User: What chemical problem does a nanobody face on this DUF7674 family protein from Enterobacterales?
The target is: MLSDDFLMRQSLLFSLVGKALVNQLASLNHSEKSALFQHIETGMRSDNDELATAVATGLVESLVTASDENESVWKEIEAYLHVESKKHALAWKNFGQ
The starting nanobody, numbered sequentially along its chain, is: QVQLVESGGGLVQAGGSLRLSCAASGRISIGGLVGWFRQAQGKEREFVATIYLFRGLTYYTNSVKGRFTISRDDATNTVYLQMNSLKPEDTAIYYCAAVQFGAGIFVNDESSYDYWGQGTQVTVSS

The predicted pose of the binder on its target:
Amino acid sequence: MLSDDFLMRQSLLFSLVGKALVNQLASLNHSEKSALFQHIETGMRSDNDELATAVATGLVESLVTASDENESVWKEIEAYLHVESKKHALAWKNFGQ
Amino acid sequence: QVQLVESGGGLVQAGGSLRLSCAASGRISIGGLVGWFRQAQGKEREFVATIYLFRGLTYYTNSVKGRFTISRDDATNTVYLQMNSLKPEDTAIYYCAAVQFGAGIFVNDESSYDYWGQGTQVTVSS
Repeated sequence: MLSDDFLMRQSLLFSLVGKALVNQLASLNHSEKSALFQHIETGMRSDNDELATAVATGLVESLVTASDENESVWKEIEAYLHVESKKHALAWKNFGQ
Repeated sequence: QVQLVESGGGLVQAGGSLRLSCAASGRISIGGLVGWFRQAQGKEREFVATIYLFRGLTYYTNSVKGRFTISRDDATNTVYLQMNSLKPEDTAIYYCAAVQFGAGIFVNDESSYDYWGQGTQVTVSS
């Protein structure tokens, strides 16, 4: 049986990936960004609720948080986000207004 | 600001069932959690169950798995804890708790939760 410890580690890992992605965004070309954000969207749409939750609450939210101080980075991220990942990111970003 | 109000506690015989409710008065982020903790007299407060508002993924402490079910009614902004096959060891004050942001937290750690209700007593007689 999967432990709560395993699921928490998965969410933390995705949070670190989101931070790393923001920090390395300028070193990726358009094709790489497009593929990466498509994979993020695939995760958001997964029938595996554990994966989708980790992507949403770990990776997508950390993209918002890590880009919070740089509007141009956020605008680039927003432009690459697909439907479900963008919806979640905007809901998260607008919650603190 | 979120205010949480628990209800549904009471006295029940072993083997019985109770359903606790936690009504939230404010908005909780889609990335947040609502859960239940309990504290038996003379003991530390312990995690029982929690539910992510995103897709409704749930977690339970081992001693309640298969007996307790946490669920959410979006229409009423209420989280439920269905407690079946109750044992005297389940006797405690049950607290509803919530947090707005679930990223990078341990869902079974009470320090991860920002909002707390006043608690409802559950007593299971042998």

Expert: The site is mostly helical and mixes exposed hydrophobic side chains with acidic ones, so a binder has to cover greasy surface without stranding charges. At the start, the binder's CDR1 lies by target H88 and F95, CDR2 mainly along target M44 to T57, and CDR3 across target M8, W92 and F95. Every structure and binding effect here is computed rather than measured.

User: What does F54I + Y59K + Q100V do to the starting binder?

Expert: It ranks far worse, with no reliable placement. Binder F54 originally lies among target M44, A52, T53, A56 and H88, while binder Y59 covers target D4 and L7, and binder Q100 meets target F95. Three contact sites change together, so the blame cannot be assigned.

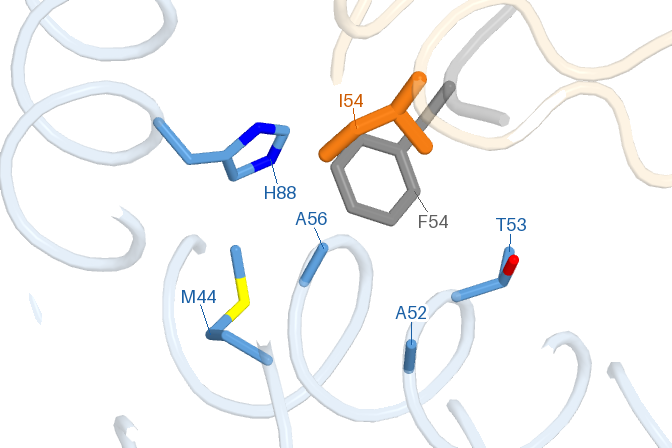
F54I beside target M44, A52, T53, A56 and H88, with the old side chain gray, the new one orange and target residues blue. Only one of the repeated predictions is pictured each time, with dashes for its possible hydrogen bonds; the text counts only contacts that most of the models share.

User: And the mutant L57S + V107L?

Expert: Predicted affinity is much lower, and the pose becomes uncertain. Serine may be too small and polar to replace CDR2's L57 against target E50 and T53, though enlarging CDR3's V107 beside target M8 could also matter.

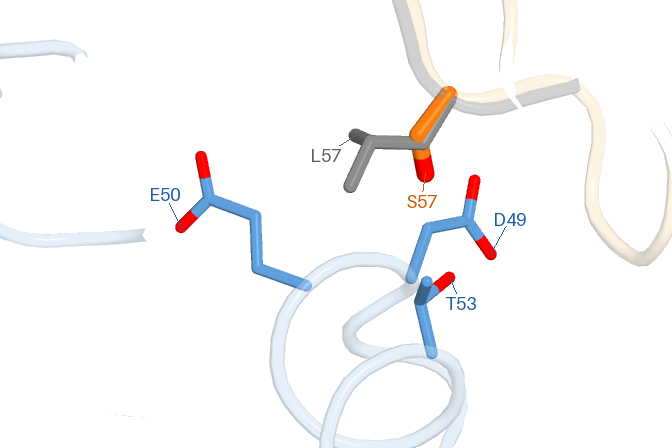
L57S laid onto the earlier pose, near target D49, E50 and T53.

User: How does F106R fare?

Expert: It is expected to help, and becomes the running best. This CDR3 arginine keeps phenylalanine's contact with target M8 and adds a salt bridge to target D5, while binder Y59 gains a hydrogen bond to target E50. A long polar side chain may suit this partly acidic spot better than a ring.

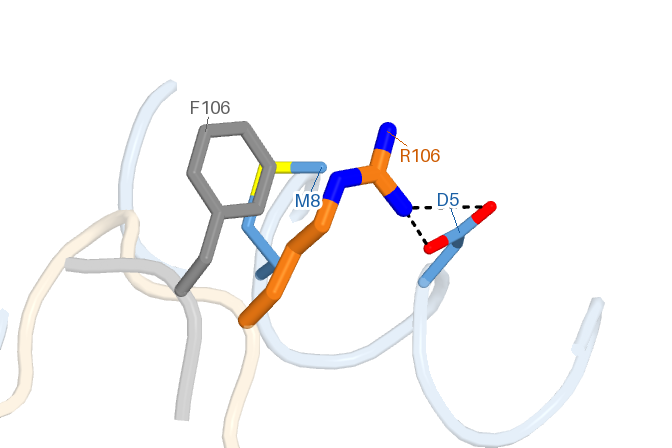
F106R with target D5 and M8.

User: What about L57Q?

Expert: This mutant is far inferior by the score. The binder's leucine rests against target E50, whereas glutamine yields no dependable pose. As a lone edit, it suggests the position prefers a nonpolar side chain despite the acid next door.

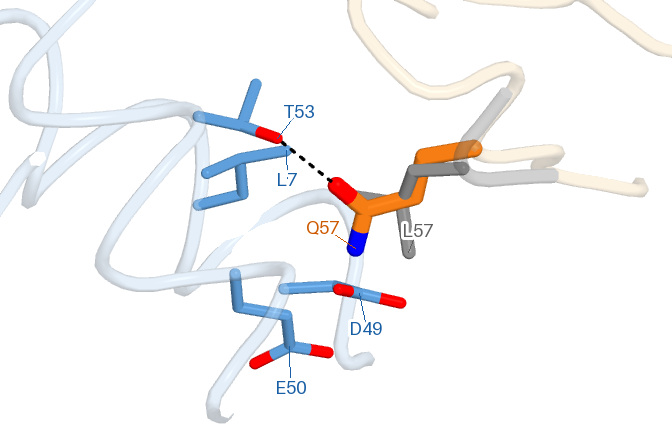
L57Q near target L7, D49, E50 and T53.

User: What happens with S29F + Y52I?

Expert: It ranks better, and both edits join the running best. In CDR2, I52 keeps tyrosine's contact with target T53 but drops target L7. In CDR1, F29 has no consistent partner, although serine touched target W92 and F95. Binder R27 gains backbone hydrogen bonds to target G96 and Q97 as other contacts come and go, so the benefit may be indirect.

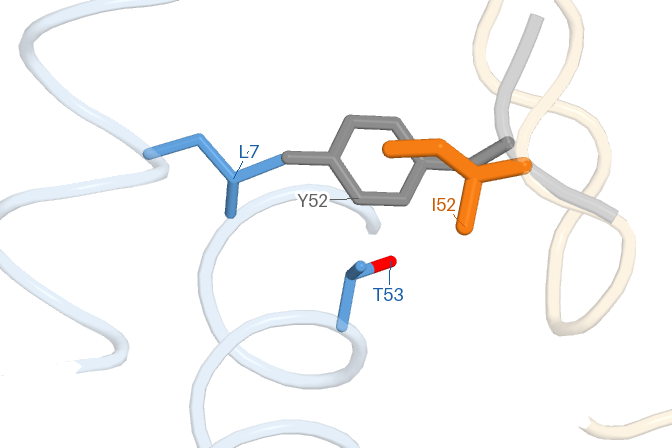
Y52I with target L7 and T53.

User: How about L57R + V99T?

Expert: The pair is expected to reduce affinity, and the pose moves. Binder L57 lies against target D49, E50 and T53, but arginine only grazes E50, forming no salt bridge. Binder position 99 brushes target F95 either way, so the lost leucine packing is the likelier cause.

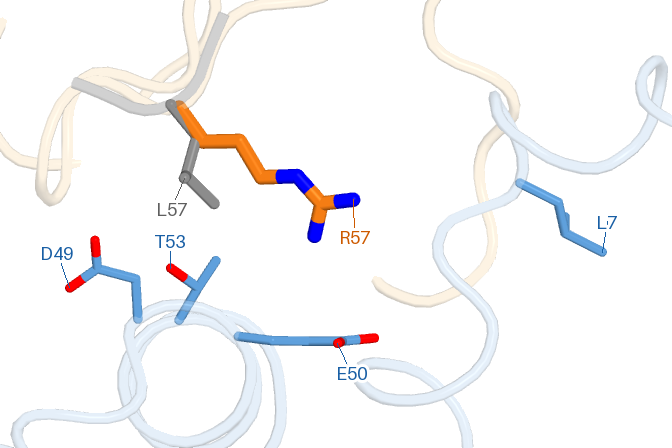
L57R near target L7, D49, E50 and T53.

User: What does I28L + F29Y + F54I give?

Expert: A much lower predicted affinity. Binder I54 still reaches target A56 and H88 but loses M44, A52 and T53, suggesting that a branched chain cannot fill the ring's space. Binder L28 also loosens from target F95 while Y29 picks up target A91, so position 54 is not isolated.

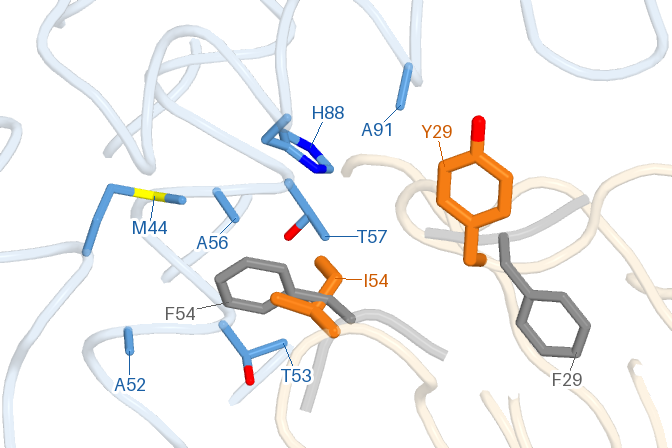
F54I and F29Y among target M44, A52, T53, A56, T57, H88 and A91.

User: And F29Y + G104S?

Expert: It ranks worse. Neither ring at binder position 29 holds a lasting contact, and CDR3's S104 loses glycine's faint touch on target M8 and L12. These small differences hardly explain the result.

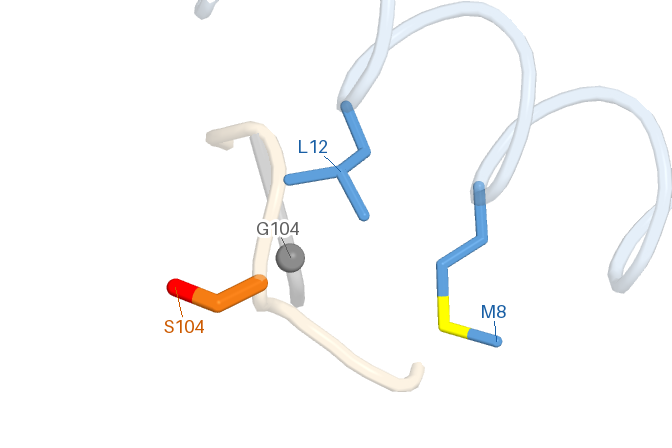
G104S near target M8 and L12.

User: What is predicted for F54L + Y59L?

Expert: It is expected to hurt badly, and the binder finds no trustworthy position. CDR2 gives up two rings, F54 from the patch around target A56 and Y59 from target S3 and D4. Leucine may cover too little surface at either place.

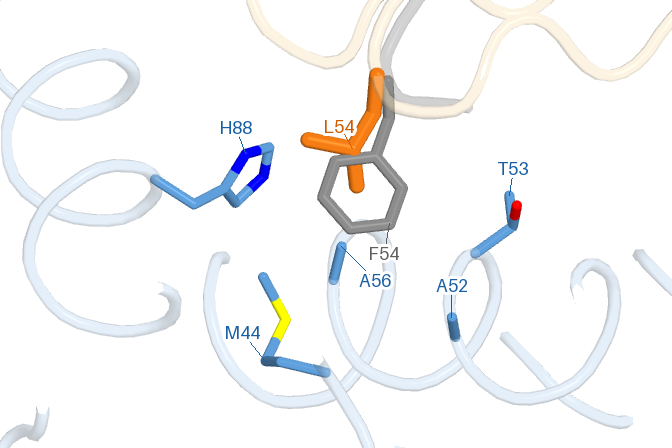
F54L with target M44, A52, T53, A56 and H88.

User: How does G31D + Y115H compare?

Expert: By the score, it is inferior to the running best. Binder G31 only skims target W92 and F95; aspartate reaches target T57 and H88 but sits near target E61, probably causing repulsion. Binder H115 loses tyrosine's light contact with target F95, and binder R27's backbone hydrogen bonds disappear.

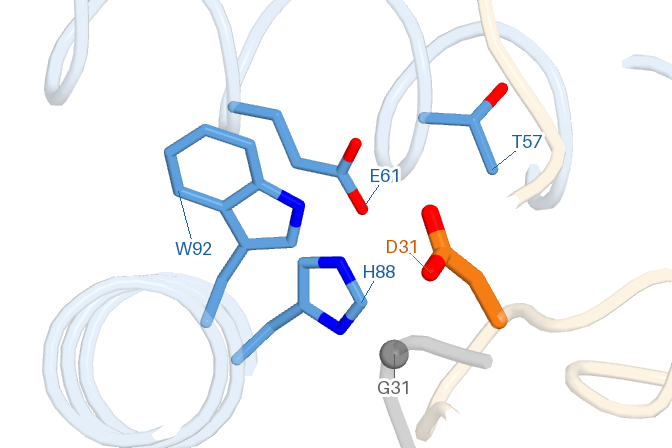
G31D near target T57, E61, H88 and W92.

User: What about G31Y + G32K + N108F?

Expert: Predicted affinity is lower. All three positions previously make only glancing contacts. Now binder Y31 meets target F95, binder F108 meets target D4, and binder K32 touches target W92, forms a salt bridge to E61 and hydrogen-bonds to the T57 backbone. But the pose shifts and binder R27's backbone bonds go, so the added bulk may displace CDR1.

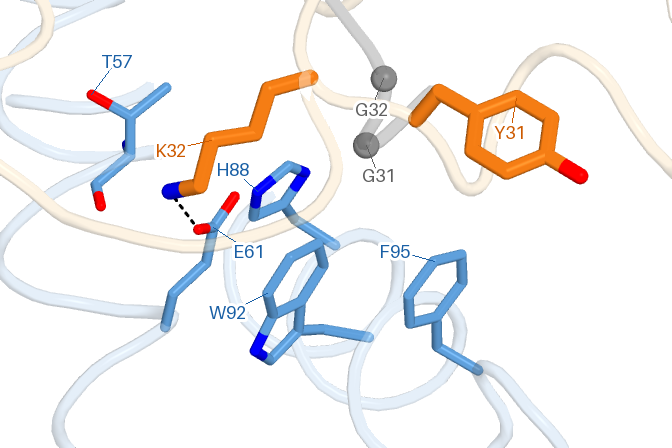
G32K and G31Y with target T57, E61, H88, W92 and F95.

User: And I28V + G104I?

Expert: This mutant ranks far worse. Binder I104 presses on target L12, which glycine merely brushes, but the shorter V28 lets go of target F95 and binder R27 again loses its backbone bonds. Together with G104S, this hints that CDR3 needs glycine's small size or flexibility here.

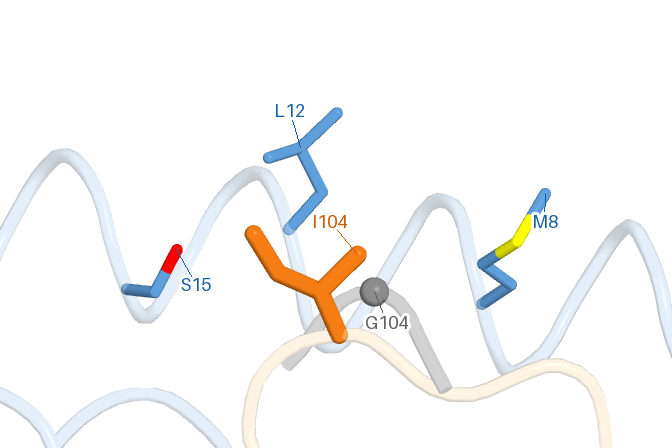
G104I beside target M8, L12 and S15.

User: What does R55F do?

Expert: It is expected to reduce affinity sharply, leaving no credible pose. CDR2's arginine donates hydrogen bonds to the backbone of target M44 and S46 and forms a salt bridge with target D49. Phenylalanine can do neither, so this polar network is probably an anchor.

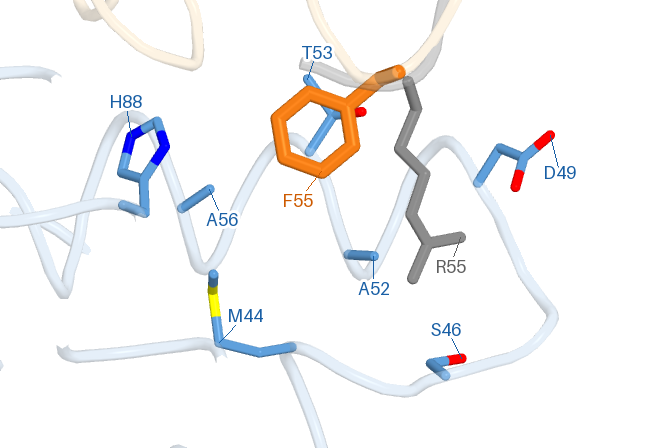
R55F laid onto the earlier pose, near target M44, S46, D49, A52 and T53.

User: What comes of R27K + I52S + F101A?

Expert: It is superior by the score and becomes the running best. Binder K27 trades the backbone bonds for contact with target F95, and binder S52 nearly leaves target T53. Binder F101 touches target T57 and bonds to W92 through its backbone, whereas A101 simply rests on W92. The pose shifts, bringing binder F29 against target E61, H88 and A91. Smaller side chains may permit this reseating, but no single edit can be credited.

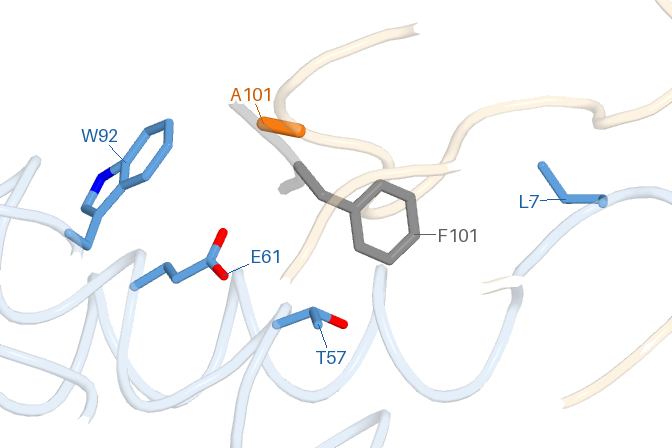
F101A with target L7, T57, E61 and W92.

User: How about G102Q + R106D?

Expert: It is expected to hurt. Binder Q102 reaches target T57, whereas glycine skims target M8 and S11. Binder R106 by now only brushes target D5, F6 and L7, and aspartate just grazes M8. An acid may be unwelcome near the target's D4 and D5, or the loop may miss its glycine.

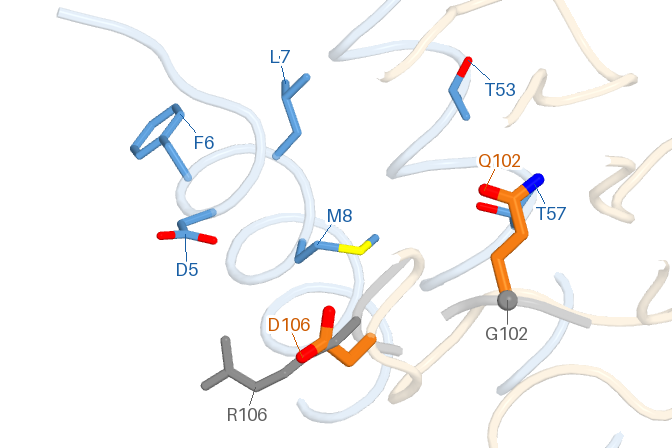
G102Q and R106D near target D5, F6, L7, M8, T53 and T57.

User: And F29S + V107P?

Expert: Predicted affinity is far lower, with no convincing pose. Binder F29 now spans target E61, H88, A91, W92 and F95, which serine cannot cover. Binder V107 touches target F6 and M8 and forms a backbone hydrogen bond with F6, while proline has no amide hydrogen to donate. Either loss could suffice.

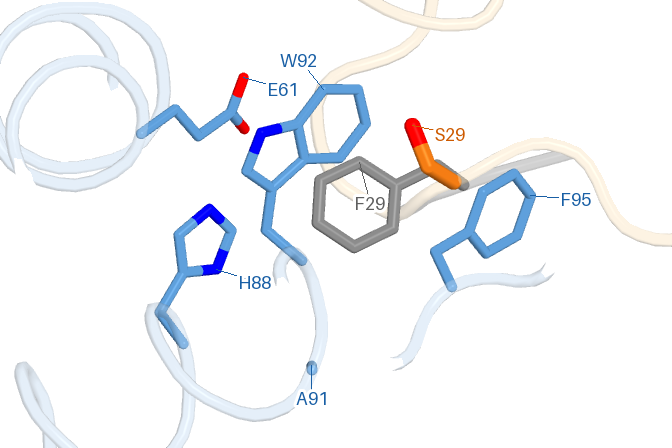
F29S laid onto the earlier pose, with target E61, H88, A91, W92 and F95.

User: What does Y59F + A103H do?

Expert: It ranks worse. Binder F59 settles on target L7 and M8, where tyrosine only grazes M8. Binder A103 contacts target S11, while histidine instead meets target G58, E61, S62 and T65 and makes a backbone bond with T57. The richer contacts do not explain the decline.

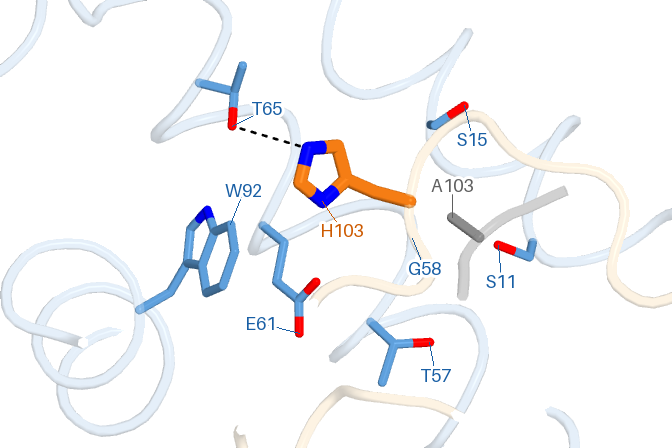
A103H among target S11, S15, T57, G58, E61, T65 and W92.

User: What about I28L + R106Q?

Expert: The pair is expected to enhance affinity and enters the running best. Binder position 28 touches target F95 lightly either way. Binder Q106 exchanges arginine's faint contacts with target D5, F6 and L7 for packing against target R9, while binder L57 loses target D49. A neutral side chain plausibly sits more easily beside positive R9, though the edits are not separated.

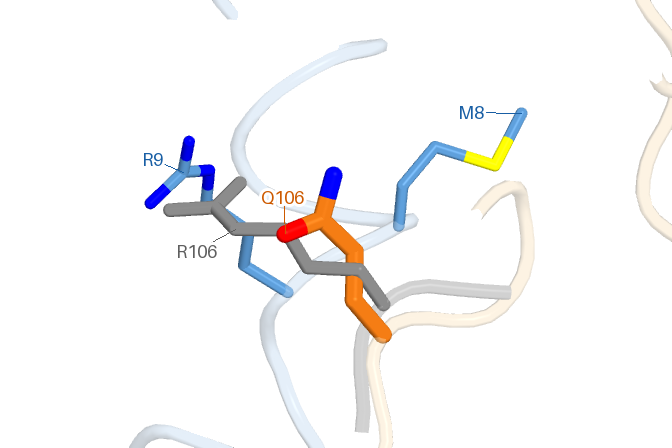
R106Q with target M8 and R9, the old binder laid onto the new pose.

User: And S52D + G102P?

Expert: It is expected to hurt greatly. Binder D52 swaps a slight touch on target T53 for a salt bridge to target R9. However, binder P102 loses glycine's backbone hydrogen bonds to target S11 and E61 and only skims R9. The pose shifts and binder F29 leaves target E61, H88 and A91, losses that probably outweigh the new charge pair.

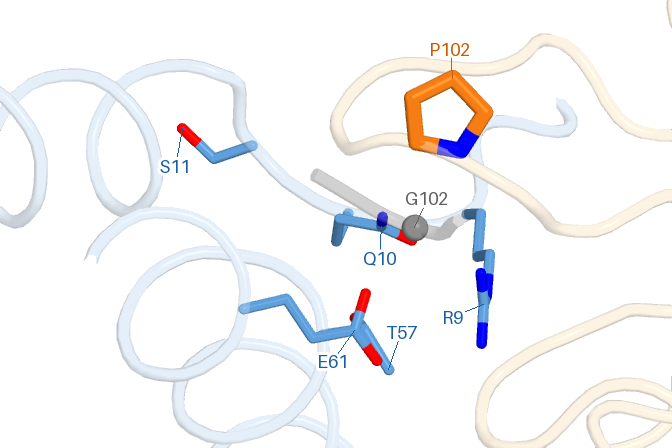
G102P near target R9, Q10, S11, T57 and E61.

User: Which design is best overall?

Expert: The one carrying R27K + I28L + S29F + Y52S + F101A + F106Q. It ranks far better than the start, and its predicted interface is confident.
Its sequence is: QVQLVESGGGLVQAGGSLRLSCAASGKLFIGGLVGWFRQAQGKEREFVATISLFRGLTYYTNSVKGRFTISRDDATNTVYLQMNSLKPEDTAIYYCAAVQAGAGIQVNDESSYDYWGQGTQVTVSS

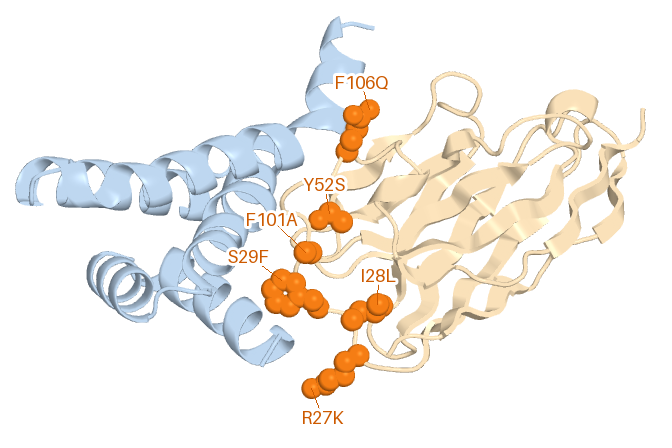
The final complex, with the target pale blue, the binder pale orange and side chains that differ from the start as orange spheres.

User: So what does this target want from a binder?

Expert: In CDR2, the predictions favor arginine at 55 for target D49 and the M44 and S46 backbone, and nonpolar leucine at 57 against target E50 and T53. Lone edits support both. Combined edits also point to phenylalanine at binder 54, in the patch around target A56, and at binder 29, against target H88, A91, W92 and F95.

In CDR3, they favor small residues from 101 to 104 and an available backbone. In the final model, binder G102 through I105 hydrogen-bond to target S11, L12, S15, T57 and E61, and binder V107 to the backbone of target M8. Neutral, polar glutamine suits binder 106 beside target R9.

The predictions disfavor polar replacements at binder 57 and losing the charge at 55. Less directly, they argue against aliphatic replacements at 54, bulk or charge at glycines 31 and 32, side chains at glycines 102 and 104, and proline where CDR3's backbone forms hydrogen bonds. A new salt bridge seems a poor trade when it comes with a displaced loop.